# Fitting a nanobody to the face of a helix bundle

A leucine lying among acidic side chains is the landmark of this site on a four helix bundle protein from Acidobacteriaceae. The binder is a nanobody (VHH) of 121 residues. All structures and changes in binding described here are computed predictions, not lab measurements.

Target sequence: MTRASFRESIAWQRAMELSQVVYQLTRSFPKEELFGLSSQLRRSAVSVASNIAGGQGRITTGEFLQFLGIARGSALEVETQLEVALREGYGPPDMILRAEALAEEVVRILNASIATTRERRKRQRSASAT

Starting nanobody: QVQLQESGGGLVQPGGSLRLSCAASGRTDNIFSMSWFRQAPGKEREFVAVALVRRGGTFYADSVQGRFTVSRDDAKNTVYLQMNSLKPEDTAVYYCAILRYEEYRGPQQYWGQGTQVTVSS

Predicted structure:
Amino acid sequence: MTRASFRESIAWQRAMELSQVVYQLTRSFPKEELFGLSSQLRRSAVSVASNIAGGQGRITTGEFLQFLGIARGSALEVETQLEVALREGYGPPDMILRAEALAEEVVRILNASIATTRERRKRQRSASAT
Amino acid sequence: QVQLQESGGGLVQPGGSLRLSCAASGRTDNIFSMSWFRQAPGKEREFVAVALVRRGGTFYADSVQGRFTVSRDDAKNTVYLQMNSLKPEDTAVYYCAILRYEEYRGPQQYWGQGTQVTVSS
């Protein structure tokens, strides 16, 4: 890829771990949730990793930031959906907590990456103006 | 390295109370949660309660809701379990656990050695 292999990204690796835990966890959810919370949670978790990888394939800094923003939003959806599962008593609580920790870590890494990238873009724009 | 030291277990009569403590030492930065689990003879280890460190909040297994209270002392990296209205079925080895972020490994769970709680006449 034009920047670095997305597989080397810590954010992507954590997002992939999150997806694995979510799939394992949602196998234990009630069958009536198959097309409800289980489906939503799986979709949101996969979206995190997918958008991190997709962002690495983009040409412009603005496109990169947009994909990281989408990934962050999906990770926050996962956090919310996991809290719903915990409150409803769906799945083993220790597995839910591990998934929440992974999602929180992904959000933190993405926030740092977005901030760093925005600072570089700001400096590049200032340097071009002079 | 993280080390966990439980204390406060013992023998108590039905209806009685105990307070368990667990102090974390060593590498105690980046803790997501501090939890209590228990294991009765011949049974699998089960979740009891958790205190979330950064986000805040507590959660309990249905079997202990309303009887047990988990709390933290942030300055001491210590989690407590106040156990009230104890029943014989609460008899178990109680384990403290923390879930800590590791830089290249992600969240990792660490366990104490456990403390025995016995509820018996």
């Amino acid at each position: 890829m034009t920047r670095a292999s997305f597989r080397e990204s810590i954010a992507w690796q954590r997002a992939m771990e999150l997806s694995q835990v979510v799939y394992q966890l949602t196998r234990s959810f009630p069958k009536e949730e198959l097309f409800g919370l289980s489906s939503q949670l799986r979709r949101s978790a996969v979206s995190v990793a997918s958008n991190i990888a997709g962002g690495q394939g983009r040409i412009t800094t603005g496109e990169f930031l947009q994909f990281l923003g989408i990934a962050r939003g999906s990770a926050l959806e996962v956090e919310t959906q996991l809290e719903v599962a915990l409150r409803e008593g769906y799945g083993p609580p220790d597995m839910i907590l591990r998934a929440e920790a992974l999602a929180e870590e992904v959000v933190r890494i993405l926030n740092a990456s977005i901030a760093t990238t925005r600072e570089r873009r700001k400096r590049q724009r200032s340097a071009s103006a002079t | 390295q993280v080390q966990l030291q439980e204390s406060g277990g013992g023998l108590v009569q039905p209806g009685g109370s105990l307070r368990l403590s667990c102090a974390a030492s060593g590498r105690t930065d980046n803790i997501f949660s501090m939890s209590w689990f228990r294991q009765a003879p011949g049974k699998e280890r089960e979740f009891v309660a958790v205190a979330l460190v950064r986000r805040g909040g507590t959660f309990y297994a249905d079997s202990v809701q309303g009887r047990f209270t988990v709390s933290r002392d942030d300055a001491k990296n210590t989690v407590y379990l106040q156990m009230n209205s104890l029943k014989p079925e609460d008899t178990a080895v109680y384990y403290c656990a923390i879930l800590r972020y590791e830089e290249y490994r992600g969240p990792q769970q660490y366990w104490g050695q456990g403390t025995q709680v016995t509820v018996s006449s």

Numbering is sequential along each chain, with no antibody scheme, and residues belong to the binder unless marked as the target's.

The landmark is target L97, initially covered by the binder's F32, V50 and L99. Framework residues F37 and F47 rest on target D94 and P93, respectively. CDR2 arginines reach target E83, E100 and E104, while CDR3 lies over target A101. Each mutant is built on the running best, which begins as the starting nanobody.

## Around target L97 and the flanking loops

The first mutant combines F59M in CDR2 with L99I in CDR3. Judged against the running best, the pair confers essentially no change in predicted binding. M59 keeps the phenylalanine's contact with target L86 and adds target E83. I99 stays on target L97 while trading target A101 for R98. These hydrophobic replacements seem tolerated, but neither is carried forward.

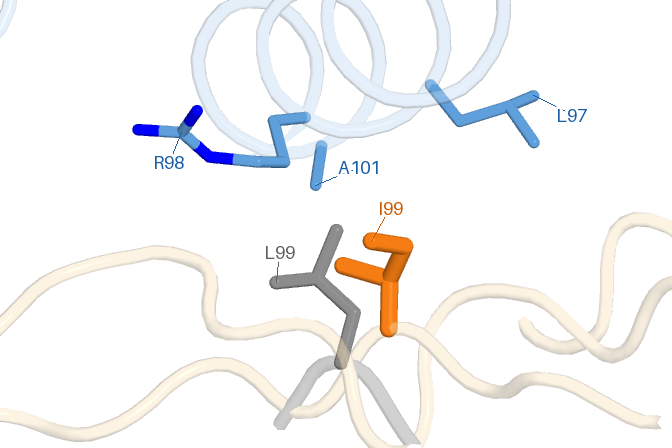
L99I beside target L97, R98 and A101, with the old side chain gray, the new one orange and target residues blue. Dashes in these pictures mark polar contacts in a single prediction; some don't hold up in repeat predictions, and the text doesn't count them.

Once D29F in CDR1, R54S in CDR2 and R105P in CDR3 are introduced, the modelled interaction weakens sharply. Beforehand, R54 forms a salt bridge with target E104, R105 grazes target R14 and E17, and D29 has no stable partner. The mutant cannot be placed reliably. A lost salt bridge or a loop constrained by proline could be responsible, but the edits cannot be separated.

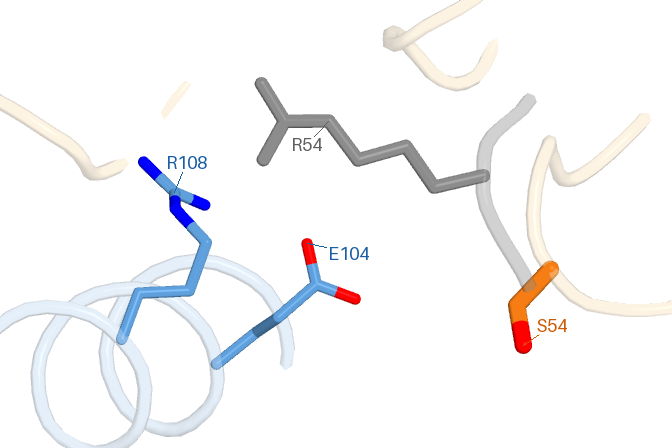
R54S near target E104 and R108, with the mutant laid onto the earlier design's pose.

Relative to the running best, E103L in CDR3 hardly alters the predicted association. Glutamate and leucine alike only brush target R14, so the charge here probably contributes little. The edit is not kept.

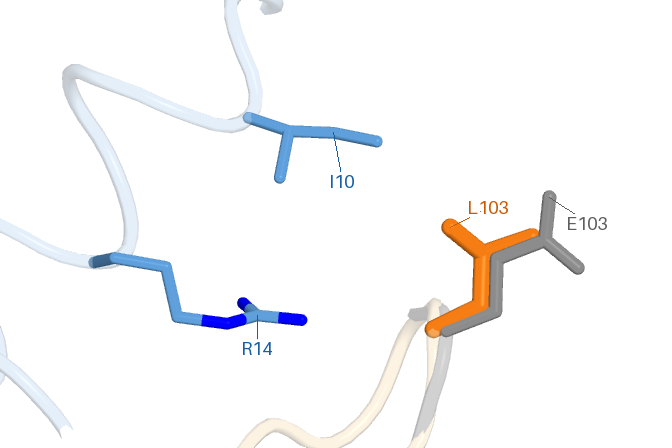
E103L with target I10 and R14.

In this model, L99S appears to leave the binder far worse at binding the target. The leucine sits against target L97 and A101, whereas the serine mutant has no dependable docking arrangement. A small polar side chain probably cannot fill this hydrophobic part of the interface.

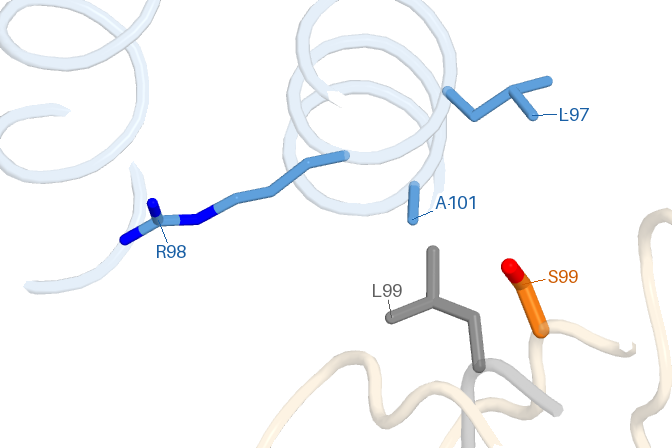
L99S with target L97, R98 and A101.

## Target A101, L86 and the CDR3 rim

Judged against the running best, R54V with L99I and the CDR3 edit Y101F confers about the same predicted binding. V54 gives up the salt bridge to target E104, but also removes a positive charge near target R108, which may compensate. I99 holds on to target L97. F101 loses the tyrosine's hydrogen bonds to target E104 and the target A101 backbone, yet lies against target A101, E104, E105 and R108. The ring may therefore matter more than its hydroxyl. None of these edits is kept.

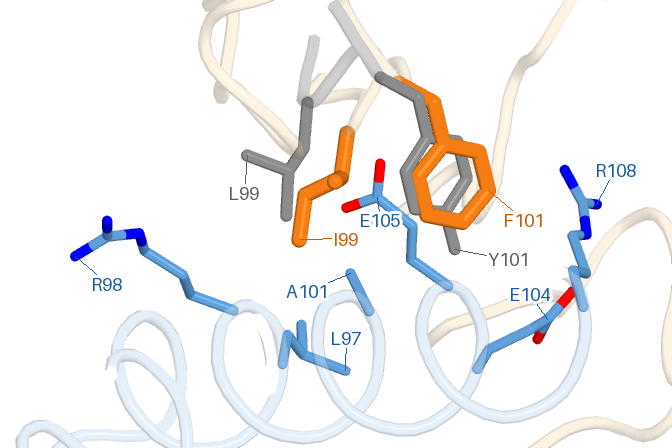
Y101F and L99I among target L97, R98, A101, E104, E105 and R108.

Once F59L is introduced, the predicted interaction weakens greatly. Both side chains touch target L86, so the contacts do not explain the loss. Since methionine is tolerated alongside L99I, reach or shape may matter more here than aromaticity.

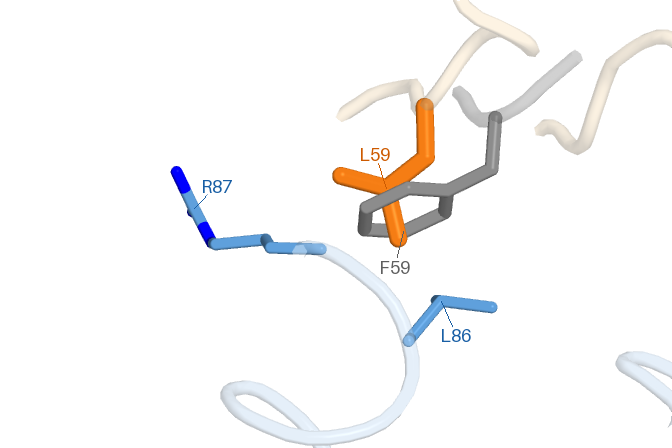
F59L beside target L86 and R87.

Relative to the running best, R105Y with G106F in CDR3 severely weakens the computed association. Originally R105 skims target R14 and E17, and G106 skims target R14 and E105. The mutant's placement is uncertain. Bulky rings may crowd this edge, or the loop may need glycine's backbone freedom.

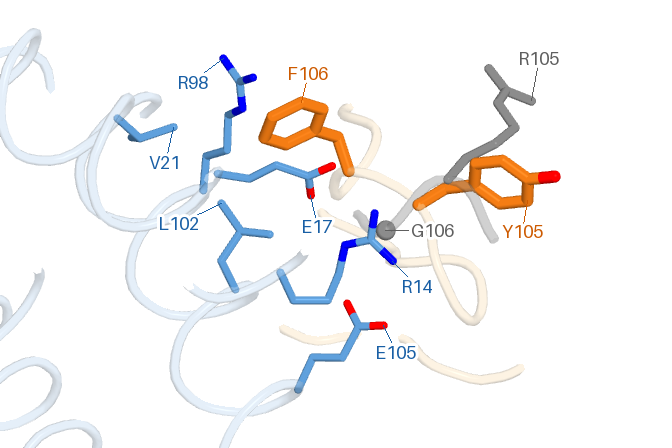
G106F and R105Y with target R14, E17, V21, R98, L102 and E105.

In this model, Y101R appears to leave the binder worse at binding. The tyrosine's hydrogen bonds and its packing against target A101 and E105 disappear, and the arginine ends up near target R108, where repulsion is plausible. Elsewhere, L99 loses target A101 and L52 gains target L97. An acidic neighborhood does not guarantee a new cation a partner.

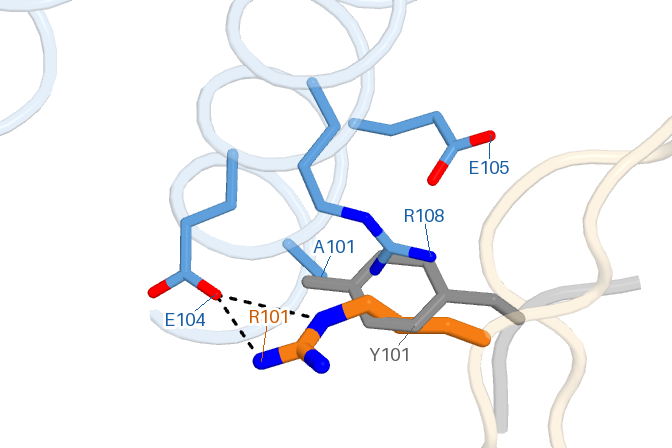
Y101R with target A101, E104, E105 and R108.

## Target E83, E100 and their neighbors

Judged against the running best, S33A in CDR1 with L52R in CDR2 confers improved predicted binding, and this mutant becomes the running best. Where L52 only grazes target L97, R52 lies against it and forms salt bridges with target E83 and E100. Arginine suits such a spot, with a hydrocarbon stem for the leucine and a charged tip for the acids. Position 33 has no lasting contact before or after. The contacts thus point to R52, although neither edit is tested alone.

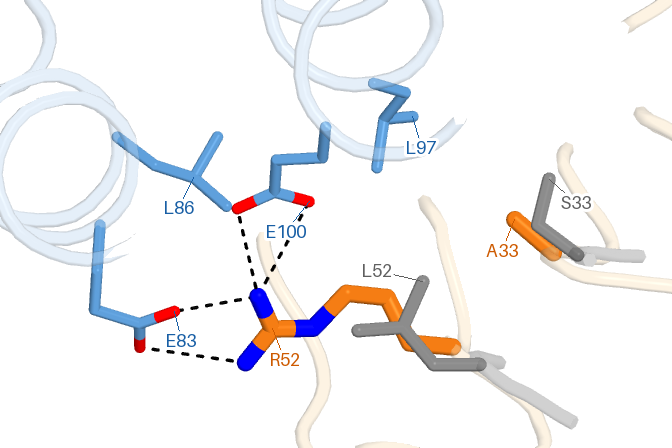
L52R and S33A with target E83, L86, L97 and E100.

Once M34S in CDR1, R55G in CDR2 and E103L are introduced, the modelled interaction strengthens, and all three are carried forward. G55 drops the arginine's salt bridge to target E100, while positions 34 and 103 have no consistent contact either way. F59 gains target R87, and R52 comes off target L97. These contacts do not readily explain the gain. R55 may be redundant once R52 serves the same acid, but no single edit can take the credit.

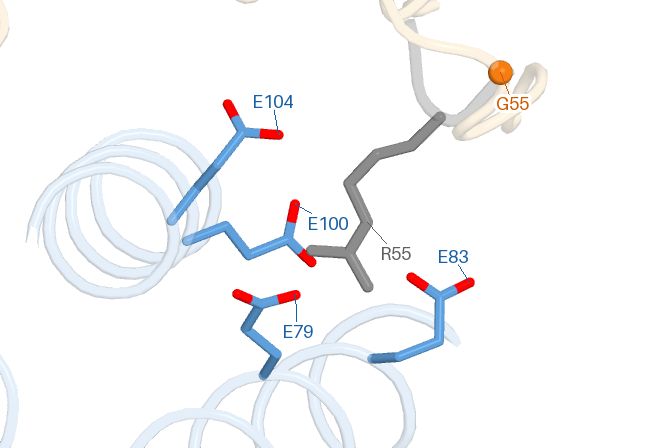
R55G with target E79, E83, E100 and E104.

Relative to the running best, S35T in CDR1 with F59L and L99T greatly weakens the predicted association. T35 settles against target L97, which the serine hardly reaches, and L59 retains target L86 and R87. T99, however, loses target L97 and only skims target A101. F59L is already costly alone, and thinner packing at position 99 may add to the damage.

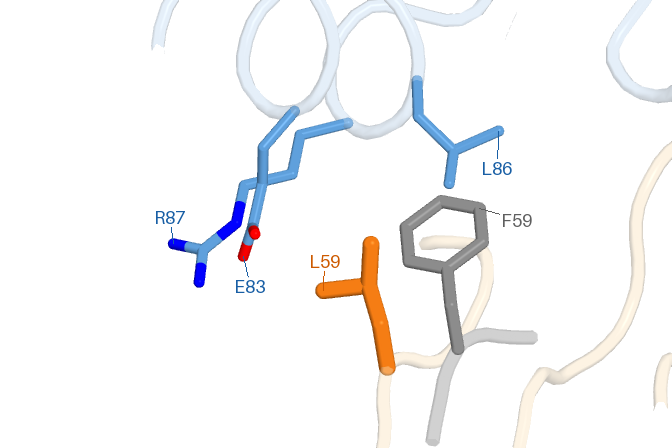
F59L with target E83, L86 and R87.

## CDR3 between target R14 and D94

In this model, S35G with the CDR3 edit Y104M appears to leave the binder much worse at binding. In the running best, S35 lightly touches target L97 and Y104 lightly touches target R14. The mutant has no trustworthy placement, and such slight contacts cannot account for so large a loss.

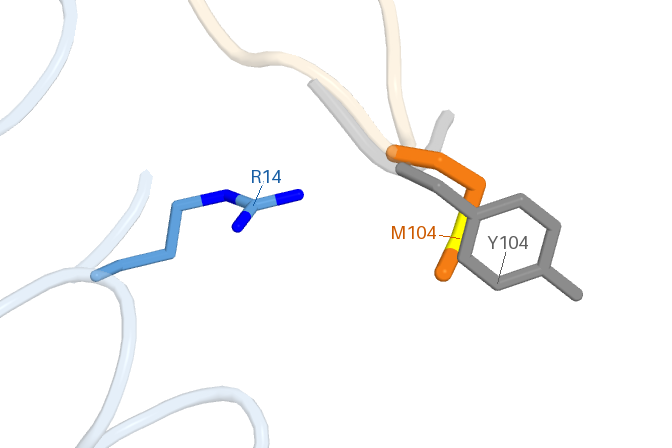
Y104M beside target R14.

Judged against the running best, Q109W in CDR3 confers improved predicted binding and is kept. The glutamine scarcely reaches target D94. Tryptophan rests on target D94 and L97 and hydrogen bonds to the backbone of that aspartate. The edit is made alone, so the gain is its own, probably because the indole both extends the cover over the landmark leucine and offers a hydrogen bond donor.

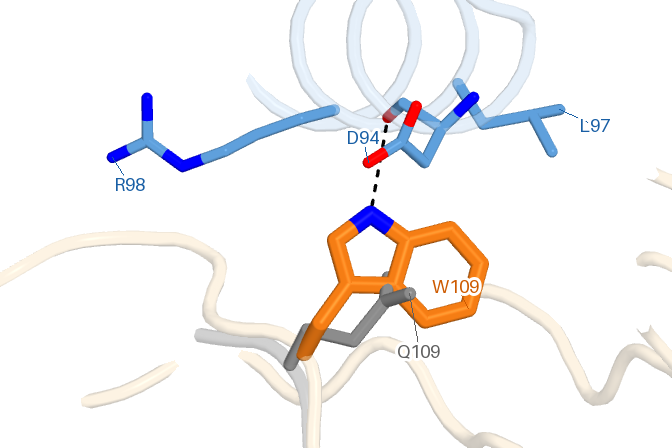
Q109W with target D94, L97 and R98.

Once R105K is introduced, the predicted interaction persists about as before. The arginine brushes target E17 and R98, while the lysine makes a backbone hydrogen bond to target R98. Such a bond needs no particular side chain, and the charge is conserved, which may explain the tie. R105 stays.

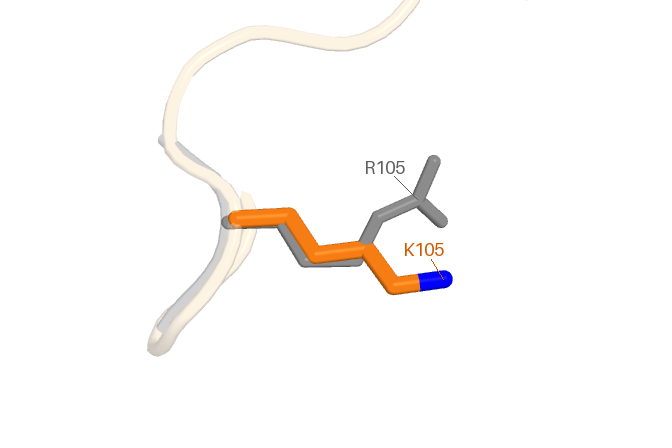
R105K, with no target residue close enough to be drawn.

## From target E100 to R108, and across to R14

Relative to the running best, R52K makes little difference to the computed association. Lysine keeps the salt bridge with target E100 but not with target E83, suggesting that a positive charge near target E100 is sufficient here. R52 stays.

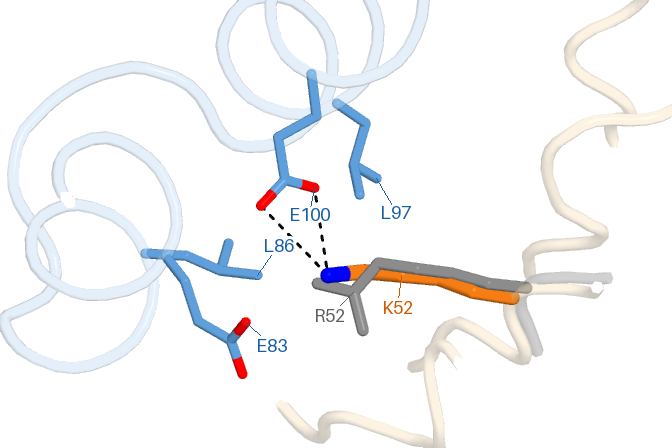
R52K with target E83, L86, L97 and E100.

In this model, F32Y in CDR1 with L99Y and Y101F appears to leave the binder far worse at binding. Y32 keeps its packing on target E100, A101 and E104 and adds a hydrogen bond to target E100. Y99 loses target L97, however, and F101 loses its hydrogen bonds and its contact with target R108. The hydrogen bonds from P107 to target R98 and from W109 to target D94 also vanish. Since Y101F is tolerated in an earlier combination, an oversized residue at 99 is a reasonable suspect, though unproven.

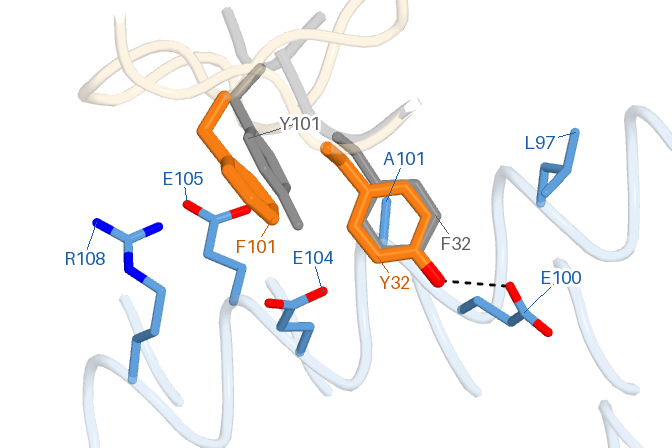
Y101F and F32Y with target L97, E100, A101, E104, E105 and R108.

Judged against the running best, Y104M alone confers no appreciable change in predicted binding and is not kept. Either side chain merely grazes target R14. This casts suspicion on S35G in the earlier pair, perhaps through a loosened backbone, although that mutant also lacks W109.

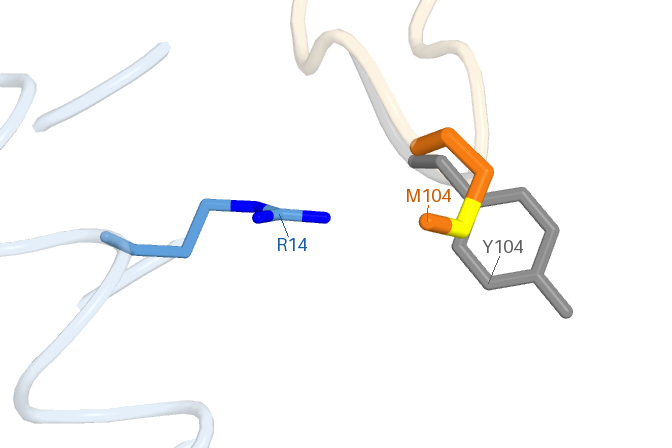
Y104M near target R14.

Once R52K and Y101D are introduced, the modelled interaction weakens. K52 again pairs with target E100 only. D101 forms a salt bridge with target R108, but gives up the ring's packing and sits near the like charges of target E104 and E105. As R52K alone is neutral, Y101D is the likely cause. Either charge at position 101 seems to meet an unfriendly neighbor.

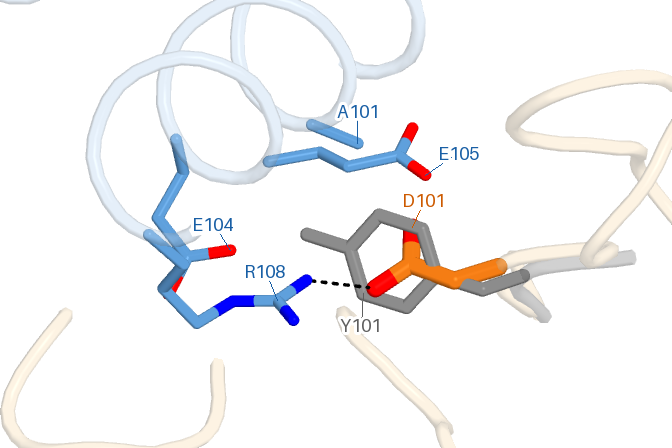
Y101D with target A101, E104, E105 and R108.

## The whole interface

The overall best carries S33A, M34S, L52R, R55G, E103L and Q109W. It is predicted to bind far better than the starting nanobody, and its interface is modelled with confidence.

Final sequence: QVQLQESGGGLVQPGGSLRLSCAASGRTDNIFASSWFRQAPGKEREFVAVARVRGGGTFYADSVQGRFTVSRDDAKNTVYLQMNSLKPEDTAVYYCAILRYELYRGPQWYWGQGTQVTVSS

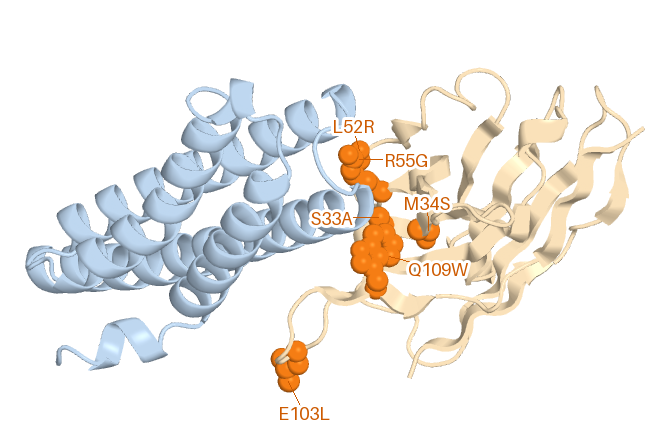
The final complex, with the target pale blue, the binder pale orange and side chains that differ from the start as orange spheres.

The predictions favor hydrophobic cover over target L97 and A101, supplied by the binder's F32, V50, L99, Y101, P107 and W109, with F37 and F47 alongside on target D94 and P93. Position 99 suits a medium aliphatic residue such as leucine or isoleucine, position 101 an uncharged aromatic ring, and position 109 tryptophan. Against target L86, position 59 suits phenylalanine and appears to accept methionine. The acidic patch around target E100 favors arginine or lysine at position 52, and with R52 present, R55 appears dispensable.

The predictions argue against serine at 99, leucine at 59 and either charge at 101. Threonine or tyrosine at 99, glycine at 35, proline at 105 and aromatic rings at 105 and 106 also deserve caution, though they appear only in combinations. Positions 103 and 104 at the CDR3 rim look more forgiving of the edits tried.